# A nanobody against D-lactate dehydratase, substitution by substitution

The target was D-lactate dehydratase from leotiomyceta, possibly a single domain of it.

Target sequence: MAPKILFVLTSHNKLGNLDKPTGWYLPELAHPYHVLHSKADITVASPAGGESPLDPASIEASKDDTVSQDFLKNNESVWKTTQKLDSFLGKANDFDAIFYVGGHGPMFDLVDSPTSQQLIKEFWEAGKIVSAVCHAPAVFYDVKLSDGSLLVAGKEVTAFTNEEEEQVGLTKAVPFLPEDALQKASGGKFVKTQPWGEKVVVQGKLITGQNPASATGVGEAIAKALGV

Starting nanobody, numbered sequentially rather than by an antibody scheme: QLQLVESGGGLVQAGGSLRLSCTASGFTPVMGWFRQGPGKEREFVASINSLFGLIYYADSVKGRFTISRDNAKNTLYLQMNSLKSEDTAVYYCATGRLGPDTGIKESDVDYWGKGTRVTVSS

Predicted structure:
Amino acid sequence: MAPKILFVLTSHNKLGNLDKPTGWYLPELAHPYHVLHSKADITVASPAGGESPLDPASIEASKDDTVSQDFLKNNESVWKTTQKLDSFLGKANDFDAIFYVGGHGPMFDLVDSPTSQQLIKEFWEAGKIVSAVCHAPAVFYDVKLSDGSLLVAGKEVTAFTNEEEEQVGLTKAVPFLPEDALQKASGGKFVKTQPWGEKVVVQGKLITGQNPASATGVGEAIAKALGV
Amino acid sequence: QLQLVESGGGLVQAGGSLRLSCTASGFTPVMGWFRQGPGKEREFVASINSLFGLIYYADSVKGRFTISRDNAKNTLYLQMNSLKSEDTAVYYCATGRLGPDTGIKESDVDYWGKGTRVTVSS
Repeated sequence: MAPKILFVLTSHNKLGNLDKPTGWYLPELAHPYHVLHSKADITVASPAGGESPLDPASIEASKDDTVSQDFLKNNESVWKTTQKLDSFLGKANDFDAIFYVGGHGPMFDLVDSPTSQQLIKEFWEAGKIVSAVCHAPAVFYDVKLSDGSLLVAGKEVTAFTNEEEEQVGLTKAVPFLPEDALQKASGGKFVKTQPWGEKVVVQGKLITGQNPASATGVGEAIAKALGV
Repeated sequence: QLQLVESGGGLVQAGGSLRLSCTASGFTPVMGWFRQGPGKEREFVASINSLFGLIYYADSVKGRFTISRDNAKNTLYLQMNSLKSEDTAVYYCATGRLGPDTGIKESDVDYWGKGTRVTVSS
């Protein structure tokens, strides 16, 4: 039986208080999908269901990335017909992995979503792979397990770094910085590489990637962890 | 090591236009322009973030200058219109922490080009 993976996209489309659209970041879905779609059954959810907002700046930024452009052209249903996230509560045993797609959108809906936090707890406690890339690893920072401990406590983890956020000028646009939150929650175990460099961290069944350049590597790490 | 090479400087009359180019030798998603006029400190002109589509201009050039980038060629452009004598400067291509949150100072720059001279005459 092919493994089953739940992909989670944001439903949020506004970049903080700026008059600027946002959402999920194109290569951070396209590249893991490219790695995984022939090897696993992928189900896609978002908090609201239906069409998940794509950050339009990521389309232009990825115009020379043929994987992303082919995905955008040929796989609209993956992100336009998502299932509602809360329908997966209690269903972690139907899946082998959960993967959160990055972009700035997750910082405004998923990071403080009780539904998302409960779902992550259920997947982790069922022994499933838990993964995210870019800003999305921030969704793990406050997830508490049944024993009262934080999921990320004592585990190496990465995410979009403070330096990367500062370089793009959006430090004041997000409600908190993923690096700061994960450094605190992990007990000093946030790891990173140079801005825009590929960084994938595998800590048991927790798999995180730093930035868009890490998206393929996260997909590959999920495939490896699934044995496919 | 990242190299930034500017071109397109020259002599132009006030009210005229000029286009500067800068080619980067490696991946650098945030690029910008600084300039240094005679007897003045180097100042920020404009920056562009190719990952999130953010563009920032110094107040002195808003509406007259346009920054753009060709990611396939790793080339940054500055289209300078309605040039004034105060725009006379050496223009430097730069990369680093060039977003609006930082105030965008020389200390925010990681790599500099050698500069290209623009002279605006009356």

The structures and binding outcomes described here were all computed, with no affinity measurements behind them.

## The binder around target E166, V168 and W196

The first mutant combined S50D and R97Y, and its predicted affinity fell sharply against the parent, meaning the best design so far. Binder R97 had formed salt bridges with target E163 and E166, while S50 only grazed target A61. The mutant could not be placed reliably. Removing a positive charge and adding a negative one may have suited this acidic patch poorly, but neither substitution was tested alone.

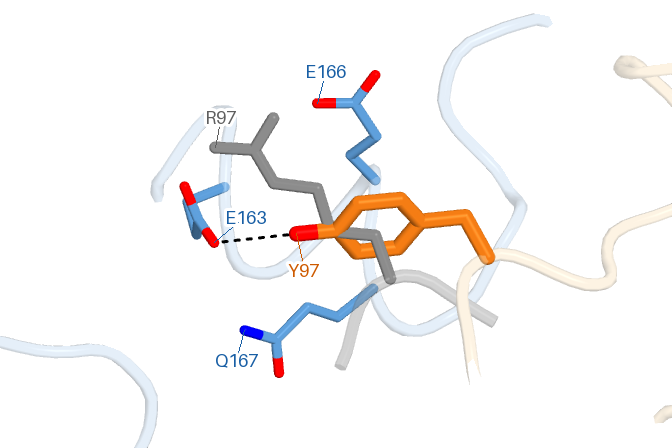
R97Y near target E163, E166 and Q167, with the old side chain gray, the new one orange and target residues blue. Throughout, dashed lines are the polar contacts of just the one model drawn; the text counts only contacts that most of the models share.

The P29F and V30N mutant behaved in the prediction as a severely compromised binder. In the parent, P29 rested against target W196 and V30 against target V168. No dependable pose emerged, so one can only infer that a bulky ring, a polar amide or both disturbed these nonpolar contacts.

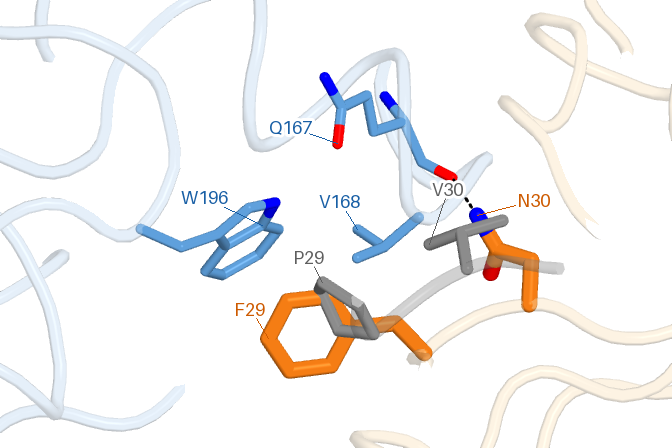
V30N and P29F beside target Q167, V168 and W196.

P29L alone was expected to bind far less strongly than the parent. Proline's contact with target W196 gave way to an uncertain complex. Leucine is also hydrophobic, so the position probably depended on proline's compact ring or its restraint of the backbone.

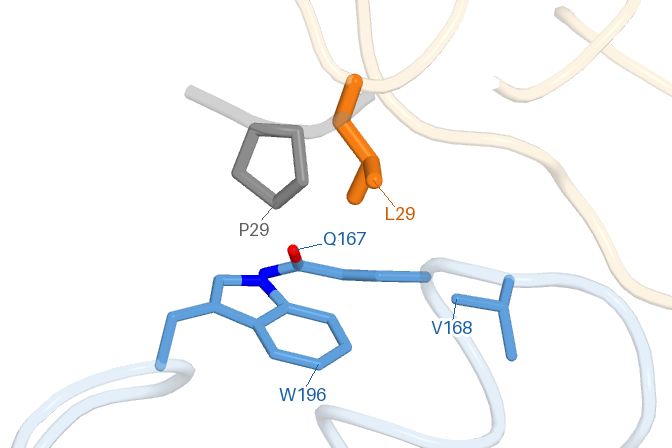
P29L with target Q167, V168 and W196.

G99N with D101L roughly matched the parent in predicted binding. Binder D101 had lain along target G169 to K172, hydrogen bonding to the T171 backbone, and G99 had brushed target G169. Neither new residue kept a steady contact, and binder R97 lost its salt bridge to target E166. In possible compensation, binder L98 gained a backbone hydrogen bond with target Q167 and contact with V168, while binder A72 met target D64. The pair was not kept.

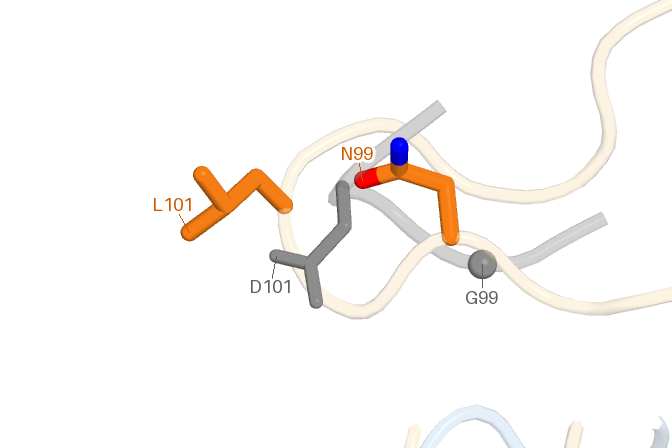
D101L and G99N, with the old binder laid onto the new pose.

For N49H, the model gave greatly impaired binding. Binder N49 had sat against target V168, and with histidine no convincing arrangement was found. The larger ring may not have fitted there.

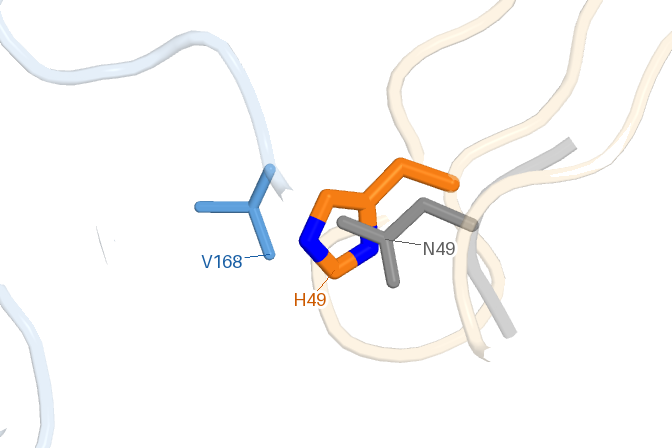
N49H next to target V168.

Predicted affinity was reduced after G96L. Binder G96 had only skimmed target Q167, yet the mutant's placement became uncertain. That faint contact explains little; leucine may have crowded the base of the binder's third loop.

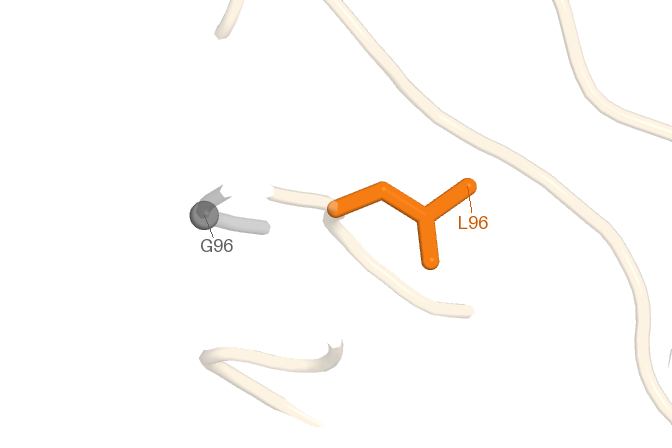
The binder's G96L substitution in close-up.

## The binder loops facing target A57 and G169

The G53D and D101G mutant was modelled as about equivalent to the parent and was not carried forward. Binder D53 made fuller contact with target A57 than glycine had. G101 gave up the contacts along target G169 to K172, and the bridge from binder R97 to target E166 disappeared again. These interactions looked dispensable, at least in these combinations.

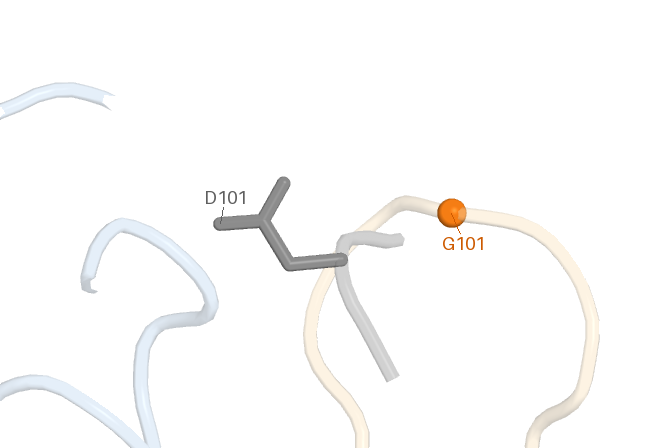
D101G, with the old binder superimposed on the new pose.

P100Y was predicted to bind more strongly, and this mutant became the parent. Proline had touched target G169; tyrosine kept that contact and also lay against target E166 and hydrogen bonded to it. Binder G99 gained a backbone hydrogen bond with target Q167, and binder A72 reached target D64, although R97 lost its bridge to target E166. A long aromatic side chain with a hydroxyl plausibly suited a spot offering both packing surface and a carboxylate.

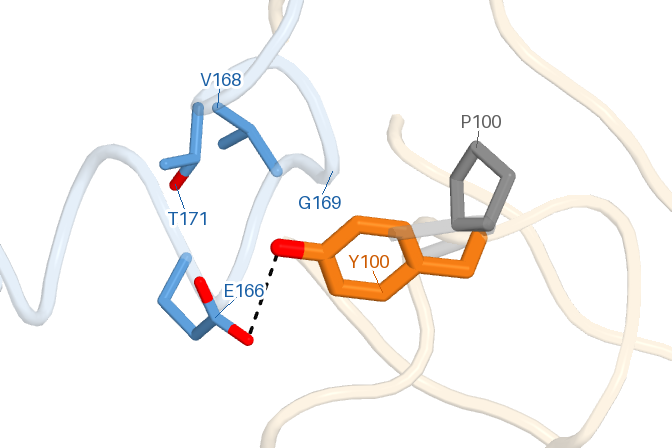
P100Y among target E166, V168, G169 and T171.

## The pocket by target Y25 and the binder's third loop

F52D fell far short of the new parent in predicted binding. Binder F52 had nestled among target Y25, H104, V168 and L170, with its backbone hydrogen bonded to target K20. The mutant had no trustworthy pose. Aspartate probably left this largely nonpolar pocket unfilled while bringing a charge that is costly to bury.

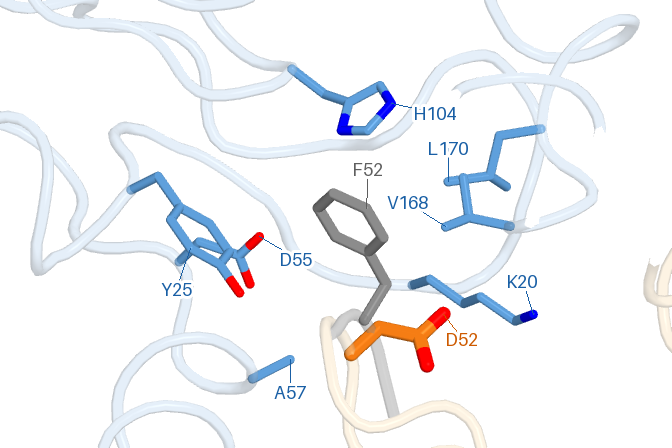
F52D with target K20, Y25, D55, A57, H104, V168 and L170.

The calculation for T102S with D108G indicated impaired binding. Neither original binder residue had held a steady target contact. S102 gained a hydrogen bond to the target E166 backbone and F52 reached target F160, but binder V30 and A72 lost target Q167 and D64, respectively. Binder D110 also moved away from the like charge of target E163. These mixed changes offered no clear explanation.

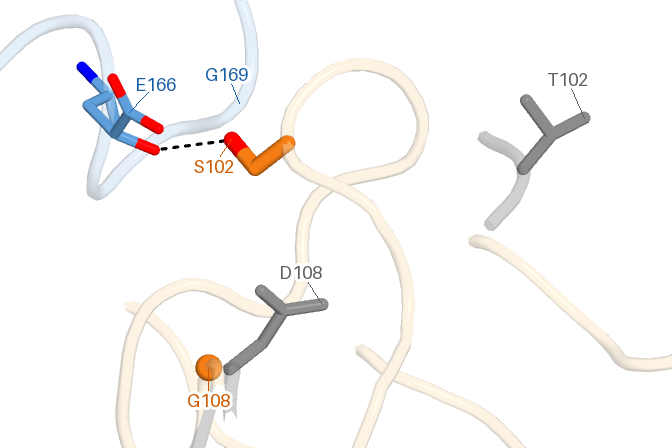
T102S and D108G near target E166 and G169, with the old binder laid onto the new pose.

Computed affinity dropped after S50V and F52Y. Binder V50, like serine, scarcely reached target A61. Y52 retained the pocket contacts and added target F160 but lacked the backbone bond to target K20, and binder V30 lost target Q167. The pocket may have disfavored the added hydroxyl, though the valine could also have been responsible.

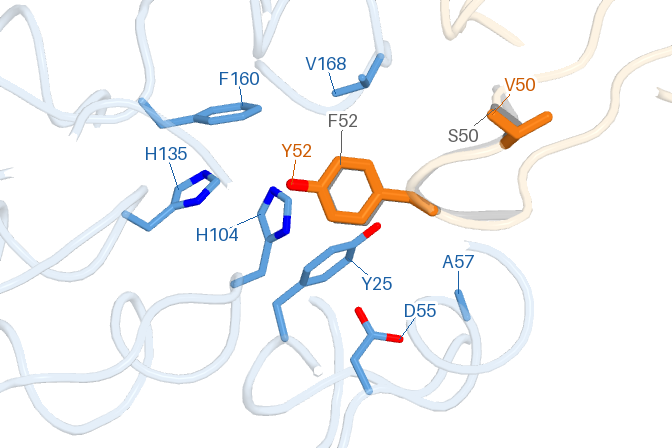
F52Y and S50V with target Y25, D55, A57, H104, H135, F160 and V168.

D108G alone behaved as a compromised binder in the model. Neither aspartate nor glycine engaged the target steadily, yet binder G99 and Y100 lost their hydrogen bonds to target Q167 and E166, and A72 left target D64. Binder D101 meanwhile regained contacts with target G169 to T171. D108 may therefore have helped shape the loop from outside the interface, and its loss could account for the earlier result with T102S.

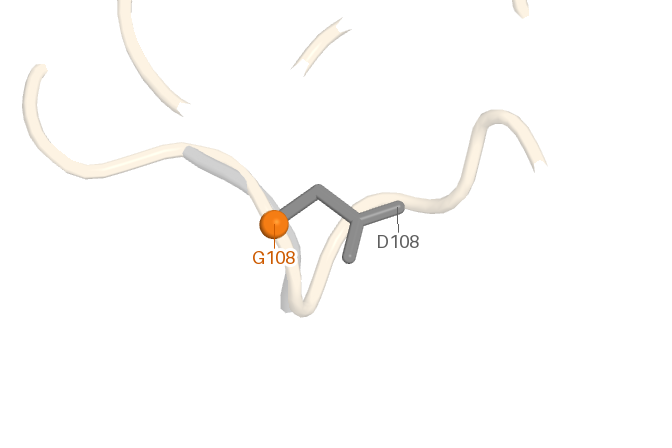
The binder's D108G substitution in close-up.

The G53L and Y100E mutant was expected to bind less strongly. Binder L53 touched target A57 and E60, but E100 traded tyrosine's contacts with target E166 and G169 for one with K172. Binder V30 lost target Q167 and V168, and G99 lost its backbone bond. Repulsion between E100 and target E166 was a plausible cause, though the leucine's effect could not be separated.

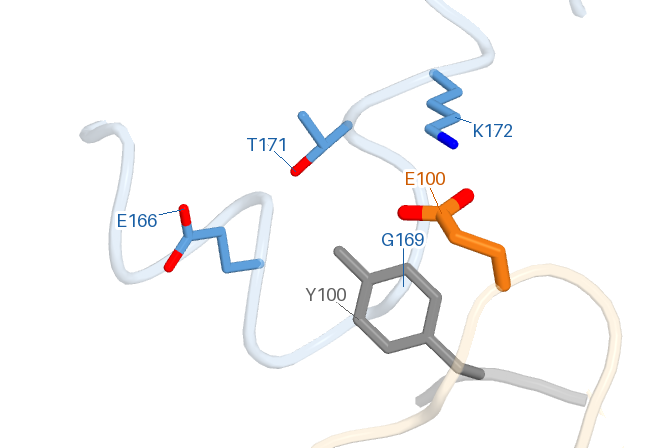
Y100E beside target E166, G169, T171 and K172.

## The binder beside target V168 and L170

F52N with L54I greatly underperformed the parent in the prediction. Binder F52 had filled the pocket, and L54 had leaned on target K20 and L170; the mutant yielded no reliable complex. As with F52D, a small polar residue probably could not replace the ring, although isoleucine's different branching may have contributed.

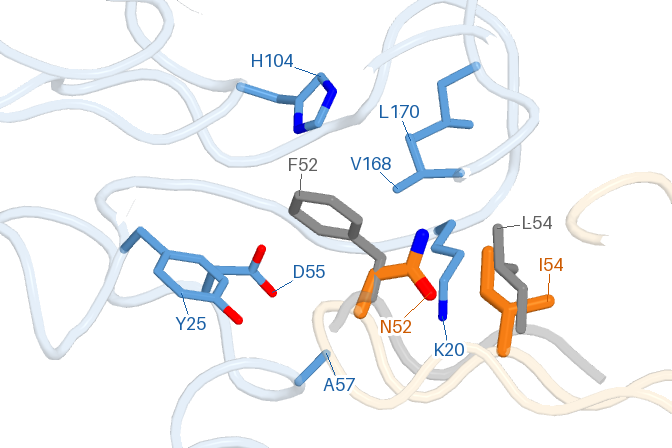
F52N and L54I with target K20, Y25, D55, A57, H104, V168 and L170.

For N49D with T102S, the model gave greatly improved binding, and both were kept. Binder N49 had rested on target V168 and hydrogen bonded to its backbone, whereas D49 hardly touched it and S102 had no lasting contact. Elsewhere, binder F52, L54 and R97 gained contacts with target F160, V168 and Q167, respectively. The F52 backbone bond to target K20 was lost, as were the contacts of binder V30 and A72 with target Q167 and D64. The neighbors may have settled more favorably, but the substituted residues' own contacts did not explain the gain, and neither can take sole credit.

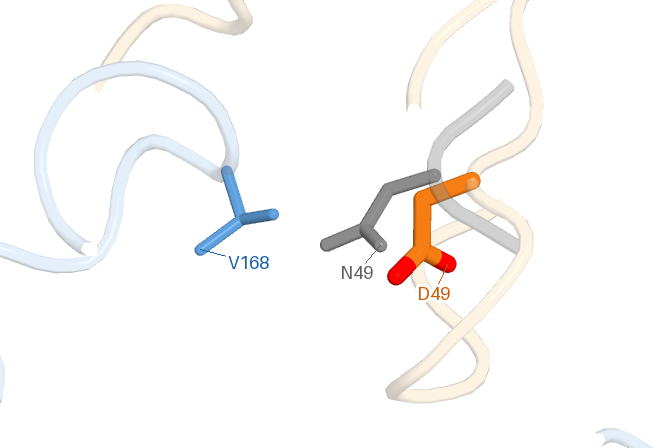
N49D next to target V168.

## The whole interface

The best design carried N49D, P100Y and T102S. It had a confidently modelled interface and was predicted to bind far better than the starting nanobody.

Final sequence: QLQLVESGGGLVQAGGSLRLSCTASGFTPVMGWFRQGPGKEREFVASIDSLFGLIYYADSVKGRFTISRDNAKNTLYLQMNSLKSEDTAVYYCATGRLGYDSGIKESDVDYWGKGTRVTVSS

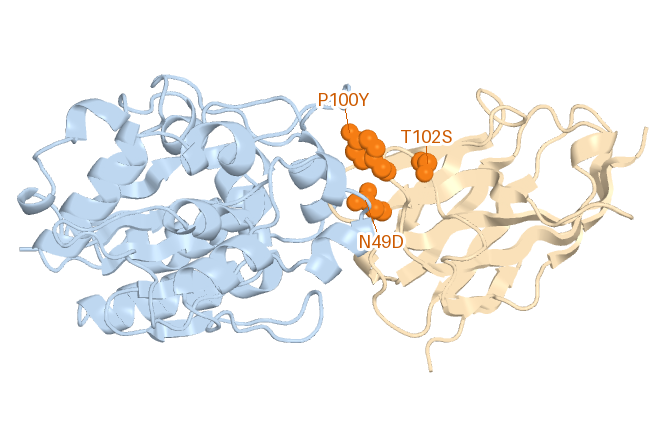
The final complex, with the target pale blue, the binder pale orange and side chains that differ from the start as orange spheres.

The predictions favored a nonpolar core: binder F27, P29 and L51 against target W196, binder V30, L54 and L98 against target V168, and phenylalanine at binder position 52 among target Y25, H104, F160, V168 and L170. Backbone hydrogen bonds from binder L51 to target Y25 and binder L98 to target Q167 completed it, although F27, L51 and L98 were never varied.

Around that core, they favored tyrosine at binder position 100, which ended up against target L18, K172 and A173, so its earlier bond to E166 appeared unnecessary. They also favored D49 paired with S102, and retaining G96, D108 and R97, the last lying against target E166 and Q167. The binder changes to avoid were larger side chains at 29, 49 or 96, small polar ones at 52 and glycine at 108. Glutamate at 100 and tyrosine at 52 or 97 were also disfavored, but only on the evidence of double mutants.